Client: The target is a type II toxin-antitoxin system RelE/ParE family toxin from Phenylobacterium sp.

Target sequence: MKVIWASSARDDVNSIVLHIAEDNVDAALRMGDRIESAVGRLDSISLRTRRGRVDGTRELVVTGTPYVVVLAITDDVVGVVRVLHGAQAWPPQGS

Starting nanobody: QVQLQESGGGLVQAGGSLRLSCAASGGTSGILRMAWFRQAPGKAREFAAGITIKKGKTDYEDSVKGRFTISRDNAKNTMYLQMNSLKPEDTAVYYCAAIVAIPSPSTGFVRMEDYWGKGTQVTVSS

Structure prediction before any mutation:
Amino acid sequence: MKVIWASSARDDVNSIVLHIAEDNVDAALRMGDRIESAVGRLDSISLRTRRGRVDGTRELVVTGTPYVVVLAITDDVVGVVRVLHGAQAWPPQGS
Amino acid sequence: QVQLQESGGGLVQAGGSLRLSCAASGGTSGILRMAWFRQAPGKAREFAAGITIKKGKTDYEDSVKGRFTISRDNAKNTMYLQMNSLKPEDTAVYYCAAIVAIPSPSTGFVRMEDYWGKGTQVTVSS
């Protein structure tokens, strides 16, 4: 199954890594690797993801971290849409 | 490319002090952290002290805590290592290192690259 990262998801990961690196560069590197590896090791979407809060998406909780990966999945492609902190509101909602 | 230049090494008696300097030049805007490493003869290079550029957070190897102080000049891209109460065990080549965030052209993810100075010899005699 082919994995494609949207620019928004790459920006999310880079922002996470750079923020952590302000305090601890080694921790930042480990976090970046954990997020990318969690997506790269998807061999069972149903076992490792849950139905996303946006219709047509799934969510992958990155084990041992506060981060959630938002996925849009088609027959042959896993699109990585966002990487969010689990407490982060997404999508923005009026009420 | 980031270039790093150490200075301030030399010969000192045990109990004495030295101040090392590391000047960074070139593409310095992406530097996240600078550090001092040291390598005694026949040993692996080991971390001694580090400082993050944005927040100025410092960290030290246990064997140098309380004796070494890392600092930086906010105006000049220069890092310092004040070494006090020096011991013969501190004899080593001291290297300045910088960790730089660079976007990968193939993936777009940030990668961390290490840059090293040539080193400066510190010799502590008894």

Consultant: Every structure and binding outcome here is predicted from a modeled interface, not measured.

Client: Numbering sequentially along each chain, what does the nanobody mutation I99E in CDR3 do?

Consultant: Predicted affinity decreases, so the starting design remains the parent. Ile99 rests against the target's Val25, while the glutamate variant cannot be placed reliably. A likely cost is putting a negative charge beside a hydrophobic side chain, on a stretch of the target that already carries several acids.

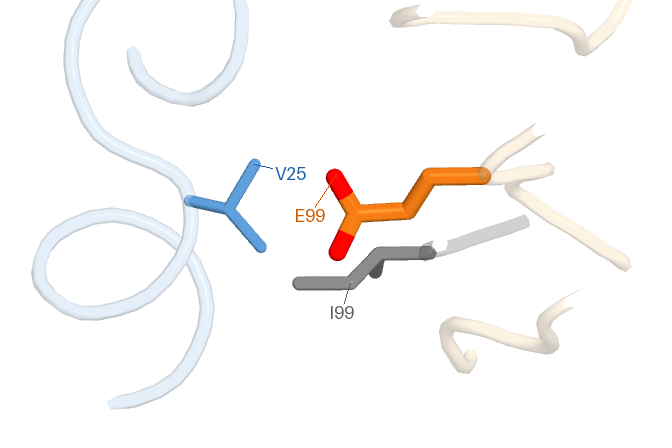
I99E beside target Val25, with the old side chain gray, the new one orange and target residues blue, as in all the close-ups. Here and below, any dashes link polar atoms that lie close in one sampled model; a bond that most other predictions lack is treated as absent in the text.

Client: What about T52V in CDR2?

Consultant: Predicted affinity is about the same, and the parent stays. Thr52 hydrogen-bonds to the backbone of the target's Glu22. Valine is similar in size but has no hydroxyl, which hints that the hydroxyl is dispensable. The variant's pose is too uncertain to show what happens locally.

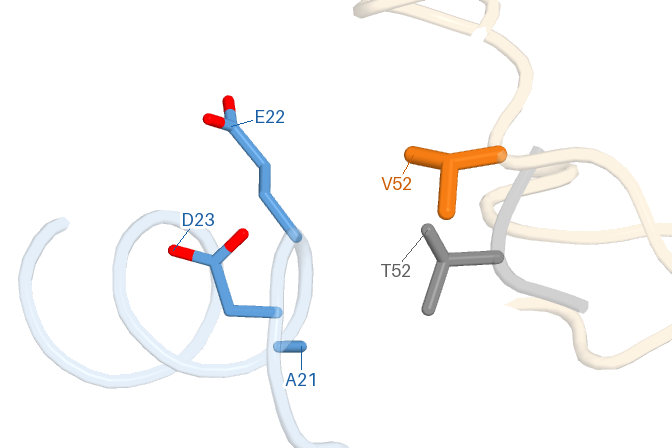
T52V with target Ala21, Glu22 and Asp23.

Client: And F109Y in CDR3?

Consultant: This is expected to be a weaker binder, and it is dropped. Phe109 lies against the target's Trp5, Arg10, Val13 and Glu36, bridging a strand and helical surface. Tyrosine adds only a hydroxyl, which may be hard to fit or to satisfy there, though no dependable pose is available to check that.

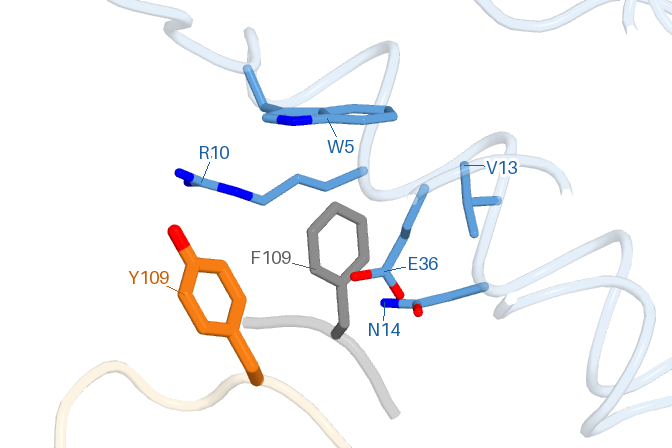
F109Y laid onto the parent's pose, with target Trp5, Arg10, Val13, Asn14 and Glu36.

Client: How does A101W, also in CDR3, fare?

Consultant: It leaves predicted affinity essentially unchanged. Ala101 only grazes the target's Leu18, whereas tryptophan settles against it. The extra hydrophobic contact brings no evident gain, for reasons the contacts don't reveal, so alanine stays.

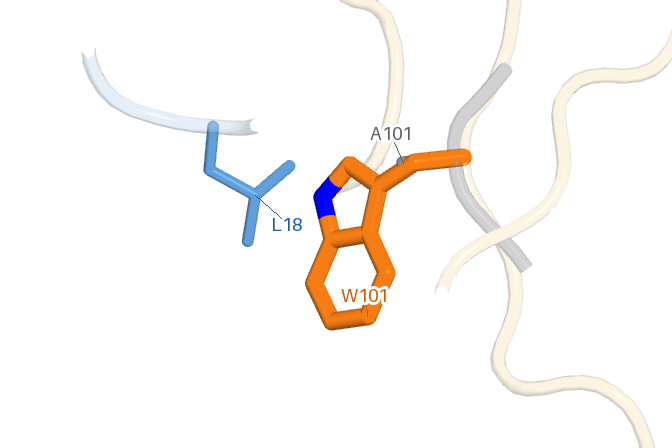
A101W next to target Leu18.

Client: What happens with L32Y in CDR1?

Consultant: Predicted affinity increases, and this variant becomes the parent. Leu32 merely brushes the target's Leu18, Ala21 and Val25. Tyr32 makes firm contact with Leu18, Ala21 and Glu22. The longer, flat side chain probably fills a gap along this helix, with a ring suited to the nonpolar residues and a polar tip compatible with the glutamate.

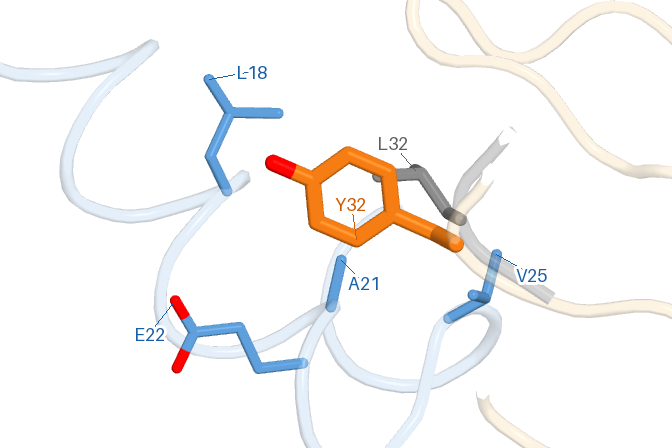
L32Y with target Leu18, Ala21, Glu22 and Val25.

Client: The next trial combines I99R and M112F in CDR3. What is the result?

Consultant: The double mutant is expected to be a stronger binder, and both mutations go into the parent. Arg99 keeps isoleucine's contact with the target's Val25 and adds a salt bridge to Asp26. Arginine can do both because it has a hydrocarbon stem and a positive tip. Phe112 retains methionine's contacts with target Val25 and Leu29 and extends to Val17 and Ala21. Since they changed together, this trial cannot credit either alone.

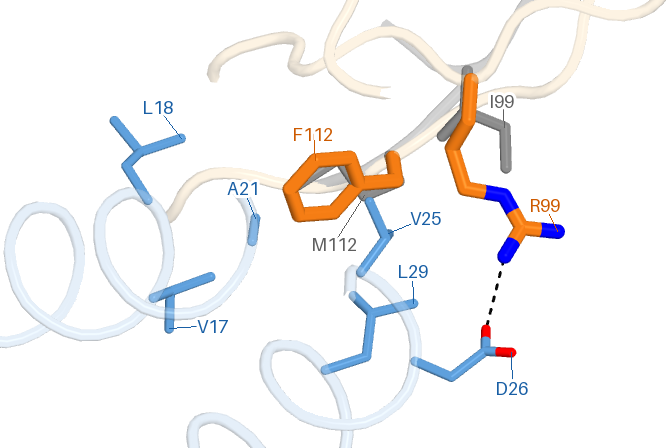
I99R and M112F with target Val17, Leu18, Ala21, Val25, Asp26 and Leu29.

Client: What about T52I together with R99T?

Consultant: Predicted affinity decreases sharply, so neither is kept. In this parent, Thr52 bonds to the target's Glu22 backbone and leans on Asp23, whereas Ile52 just skims Ala21 and Glu22. Thr99 has no lasting contact with the target, giving up both Val25 and the Asp26 salt bridge. Either change could be responsible, or both.

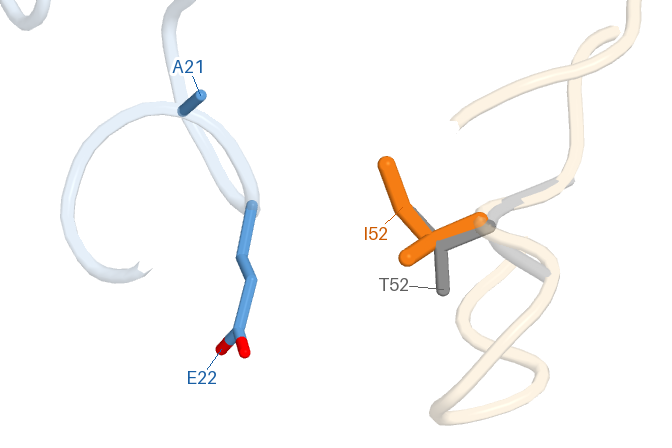
T52I with target Ala21 and Glu22, the old binder laid onto the new pose.

Client: And P103R in CDR3?

Consultant: Here predicted affinity increases, and Arg103 joins the parent. Pro103 makes no consistent contact with the target, but arginine reaches Asp11 and forms a salt bridge. That new charge pair plausibly explains the gain, although removing proline may also change how the loop bends.

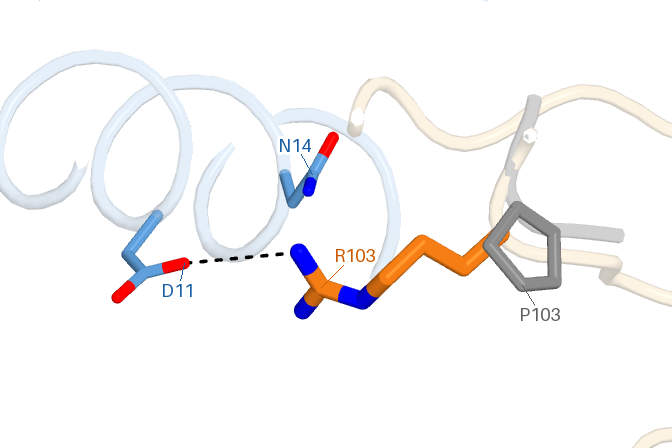
P103R with target Asp11 and Asn14.

Client: What does V110I do in the same loop?

Consultant: The variant is expected to bind about as well as the parent, which keeps valine. Both residues hydrogen-bond through their backbone to the target's Asn14 and sit against Asn14 and Leu18. A backbone bond needs no particular side chain, and isoleucine's extra carbon finds no new partner.

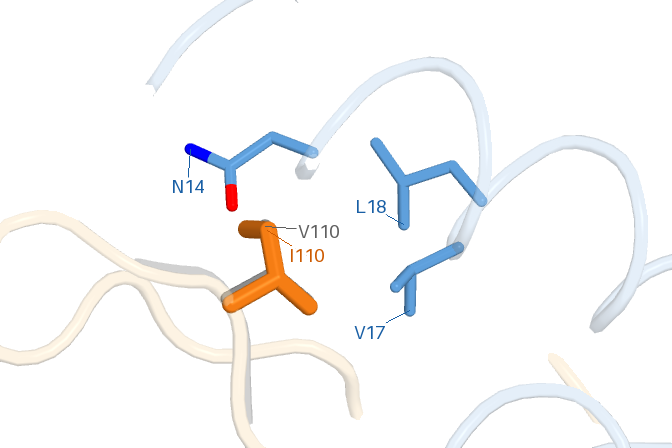
V110I with target Asn14, Val17 and Leu18.

Client: How about F112L?

Consultant: A much weaker binder is expected, and Phe112 stays. Its ring covers the hydrophobic patch formed by the target's Val17, Ala21, Val25 and Leu29. Leucine is hydrophobic too, so its shorter, branched shape may be the difficulty. That remains a guess, because the variant has no trustworthy pose.

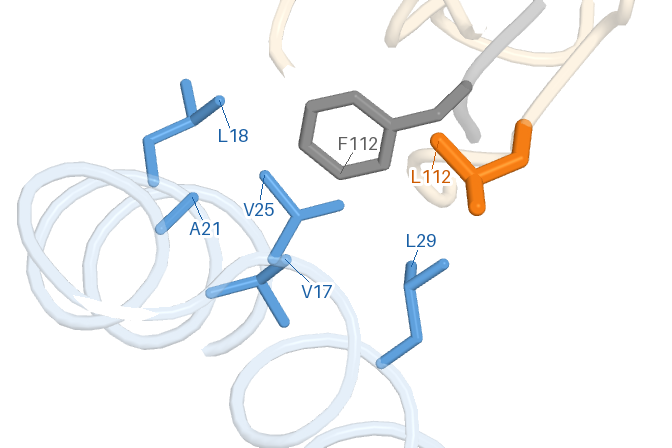
F112L with target Val17, Leu18, Ala21, Val25 and Leu29.

Client: What does Y32L do in the current parent?

Consultant: It brings a large decrease in predicted affinity, so tyrosine is retained. Tyr32's close fit against the target's Leu18, Ala21 and Glu22 gives way to glancing contacts with Ala21 and Val25. The predictions have now favored tyrosine over leucine in two backgrounds, supporting the idea that its reach along the helix matters.

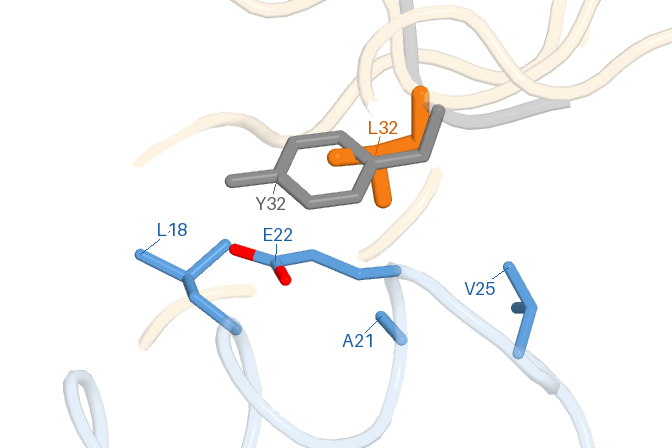
Y32L with target Leu18, Ala21, Glu22 and Val25.

Client: And T52K?

Consultant: Predicted affinity decreases steeply, and Thr52 stays. Like threonine, Lys52 hydrogen-bonds to the target's Glu22 backbone. It also presses against Glu22 and forms a salt bridge with Asp23, so the contacts don't explain the loss. Valine was tolerated, while lysine and the double mutant containing isoleucine fared badly. One possible reading is that this position needs a small side chain.

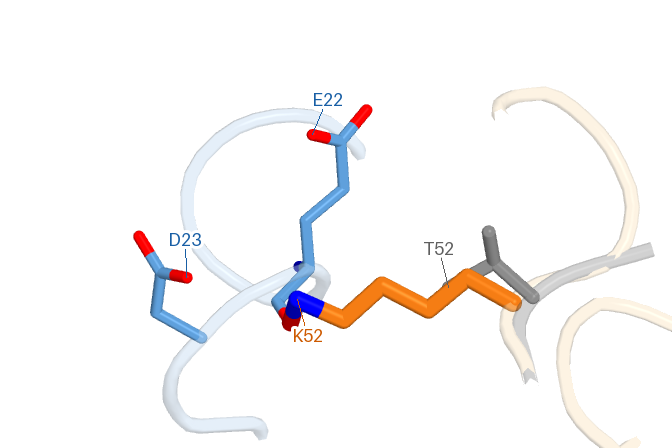
T52K with target Glu22 and Asp23, the old binder laid onto the new pose.

Client: What happens with F112M?

Consultant: Predicted affinity holds roughly steady, and the parent keeps phenylalanine. Met112 still meets the target's Val25 and Leu29 but loses Val17 and Ala21. Its flexible, unbranched chain may adapt to this patch in a way leucine cannot. The result also suggests that Arg99 supplied most of the gain when I99R and M112F came together, although the parent has since acquired Arg103.

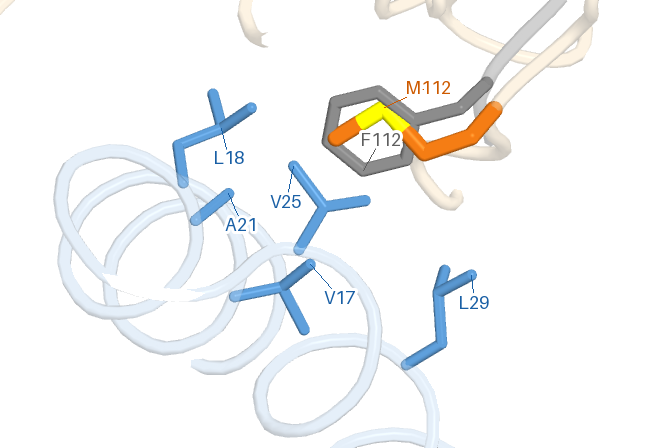
F112M with target Val17, Leu18, Ala21, Val25 and Leu29.

Client: How does K57Y in CDR2 compare?

Consultant: It is expected to be neither a stronger nor a weaker binder, and it is not adopted. Lys57 makes only light contact with the target's Asp23 in this parent, and tyrosine lies more fully against it. A ring beside an acidic side chain probably offers little useful hydrophobic burial.

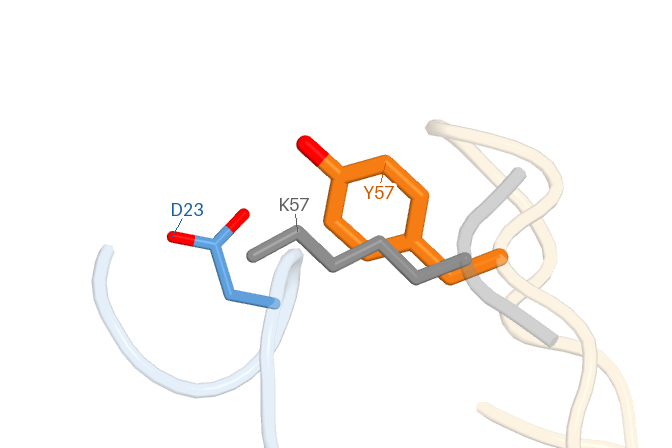
K57Y beside target Asp23.

Client: And K55V in that loop?

Consultant: There is no clear change in predicted affinity, so Lys55 remains. Lysine lies against the target's Glu22 and Asp23 and forms a salt bridge with Asp23. Valine keeps only the Glu22 contact. That salt bridge appears to contribute little overall, perhaps because water competes for both charges.

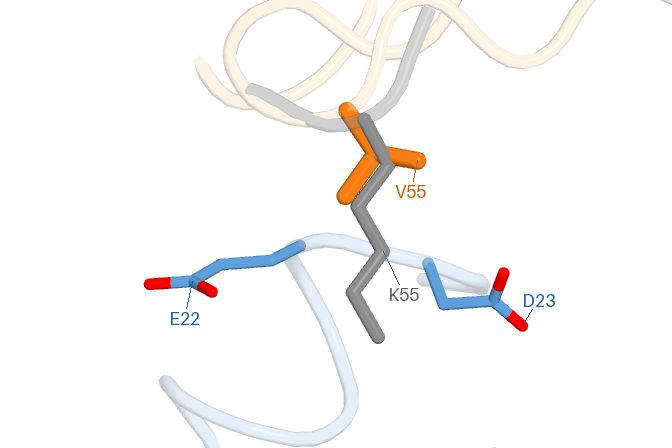
K55V with target Glu22 and Asp23.

Client: What does F109Y do in this parent?

Consultant: Predicted affinity decreases, as it did in the starting design, and Phe109 is kept. This time the variant's contacts can be read: Tyr109 stays against the target's Arg10 and Val13 but loses Trp5 and Glu36. The hydroxyl seems to keep the ring from seating as phenylalanine does.

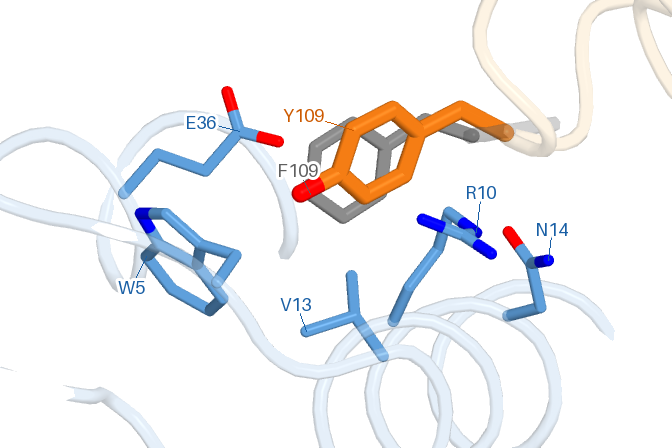
F109Y with target Trp5, Arg10, Val13, Asn14 and Glu36.

Client: Which design comes out best overall?

Consultant: The parent carrying L32Y, I99R, P103R and M112F. It is expected to be a much stronger binder than the starting nanobody, though confidence in its modeled interface is only moderate.

Final sequence: QVQLQESGGGLVQAGGSLRLSCAASGGTSGIYRMAWFRQAPGKAREFAAGITIKKGKTDYEDSVKGRFTISRDNAKNTMYLQMNSLKPEDTAVYYCAARVAIRSPSTGFVRFEDYWGKGTQVTVSS

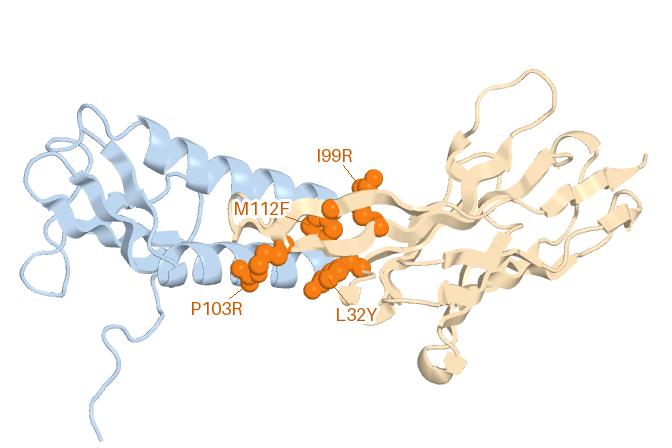
The whole final complex, with the target pale blue, the binder pale orange and side chains that differ from the start as orange spheres.

Client: So what does this target want from a binder?

Consultant: The predictions favor well-shaped cover for its mostly helical, hydrophobic surface, with positive charges at particular acids. On the binder, that means tyrosine at 32 against target Leu18, Ala21 and Glu22, and phenylalanine at 109 against Trp5, Arg10, Val13 and Glu36. Position 112 takes phenylalanine or methionine over target Val25 and Leu29. Arginines at 99 and 103 pair with target Asp26 and Asp11, respectively.

Binder Gly108 and Val110 hold the target's Asn14 through backbone hydrogen bonds, and isoleucine serves about equally at 110. Near target Glu22, position 52 seems best kept small, as threonine or valine. Binder Lys54 also forms a salt bridge with Glu22, but its importance is untested, while positions 55, 57 and 101 tolerate the replacements tried.

The predictions disfavor glutamate at 99, tyrosine at 109, leucine at 32 or 112, lysine at 52, and the pairing of Ile52 with Thr99. Added contacts alone are a poor guide: Trp101 and Tyr57 gain contact without raising predicted affinity, and Lys52 gains a salt bridge while lowering it sharply.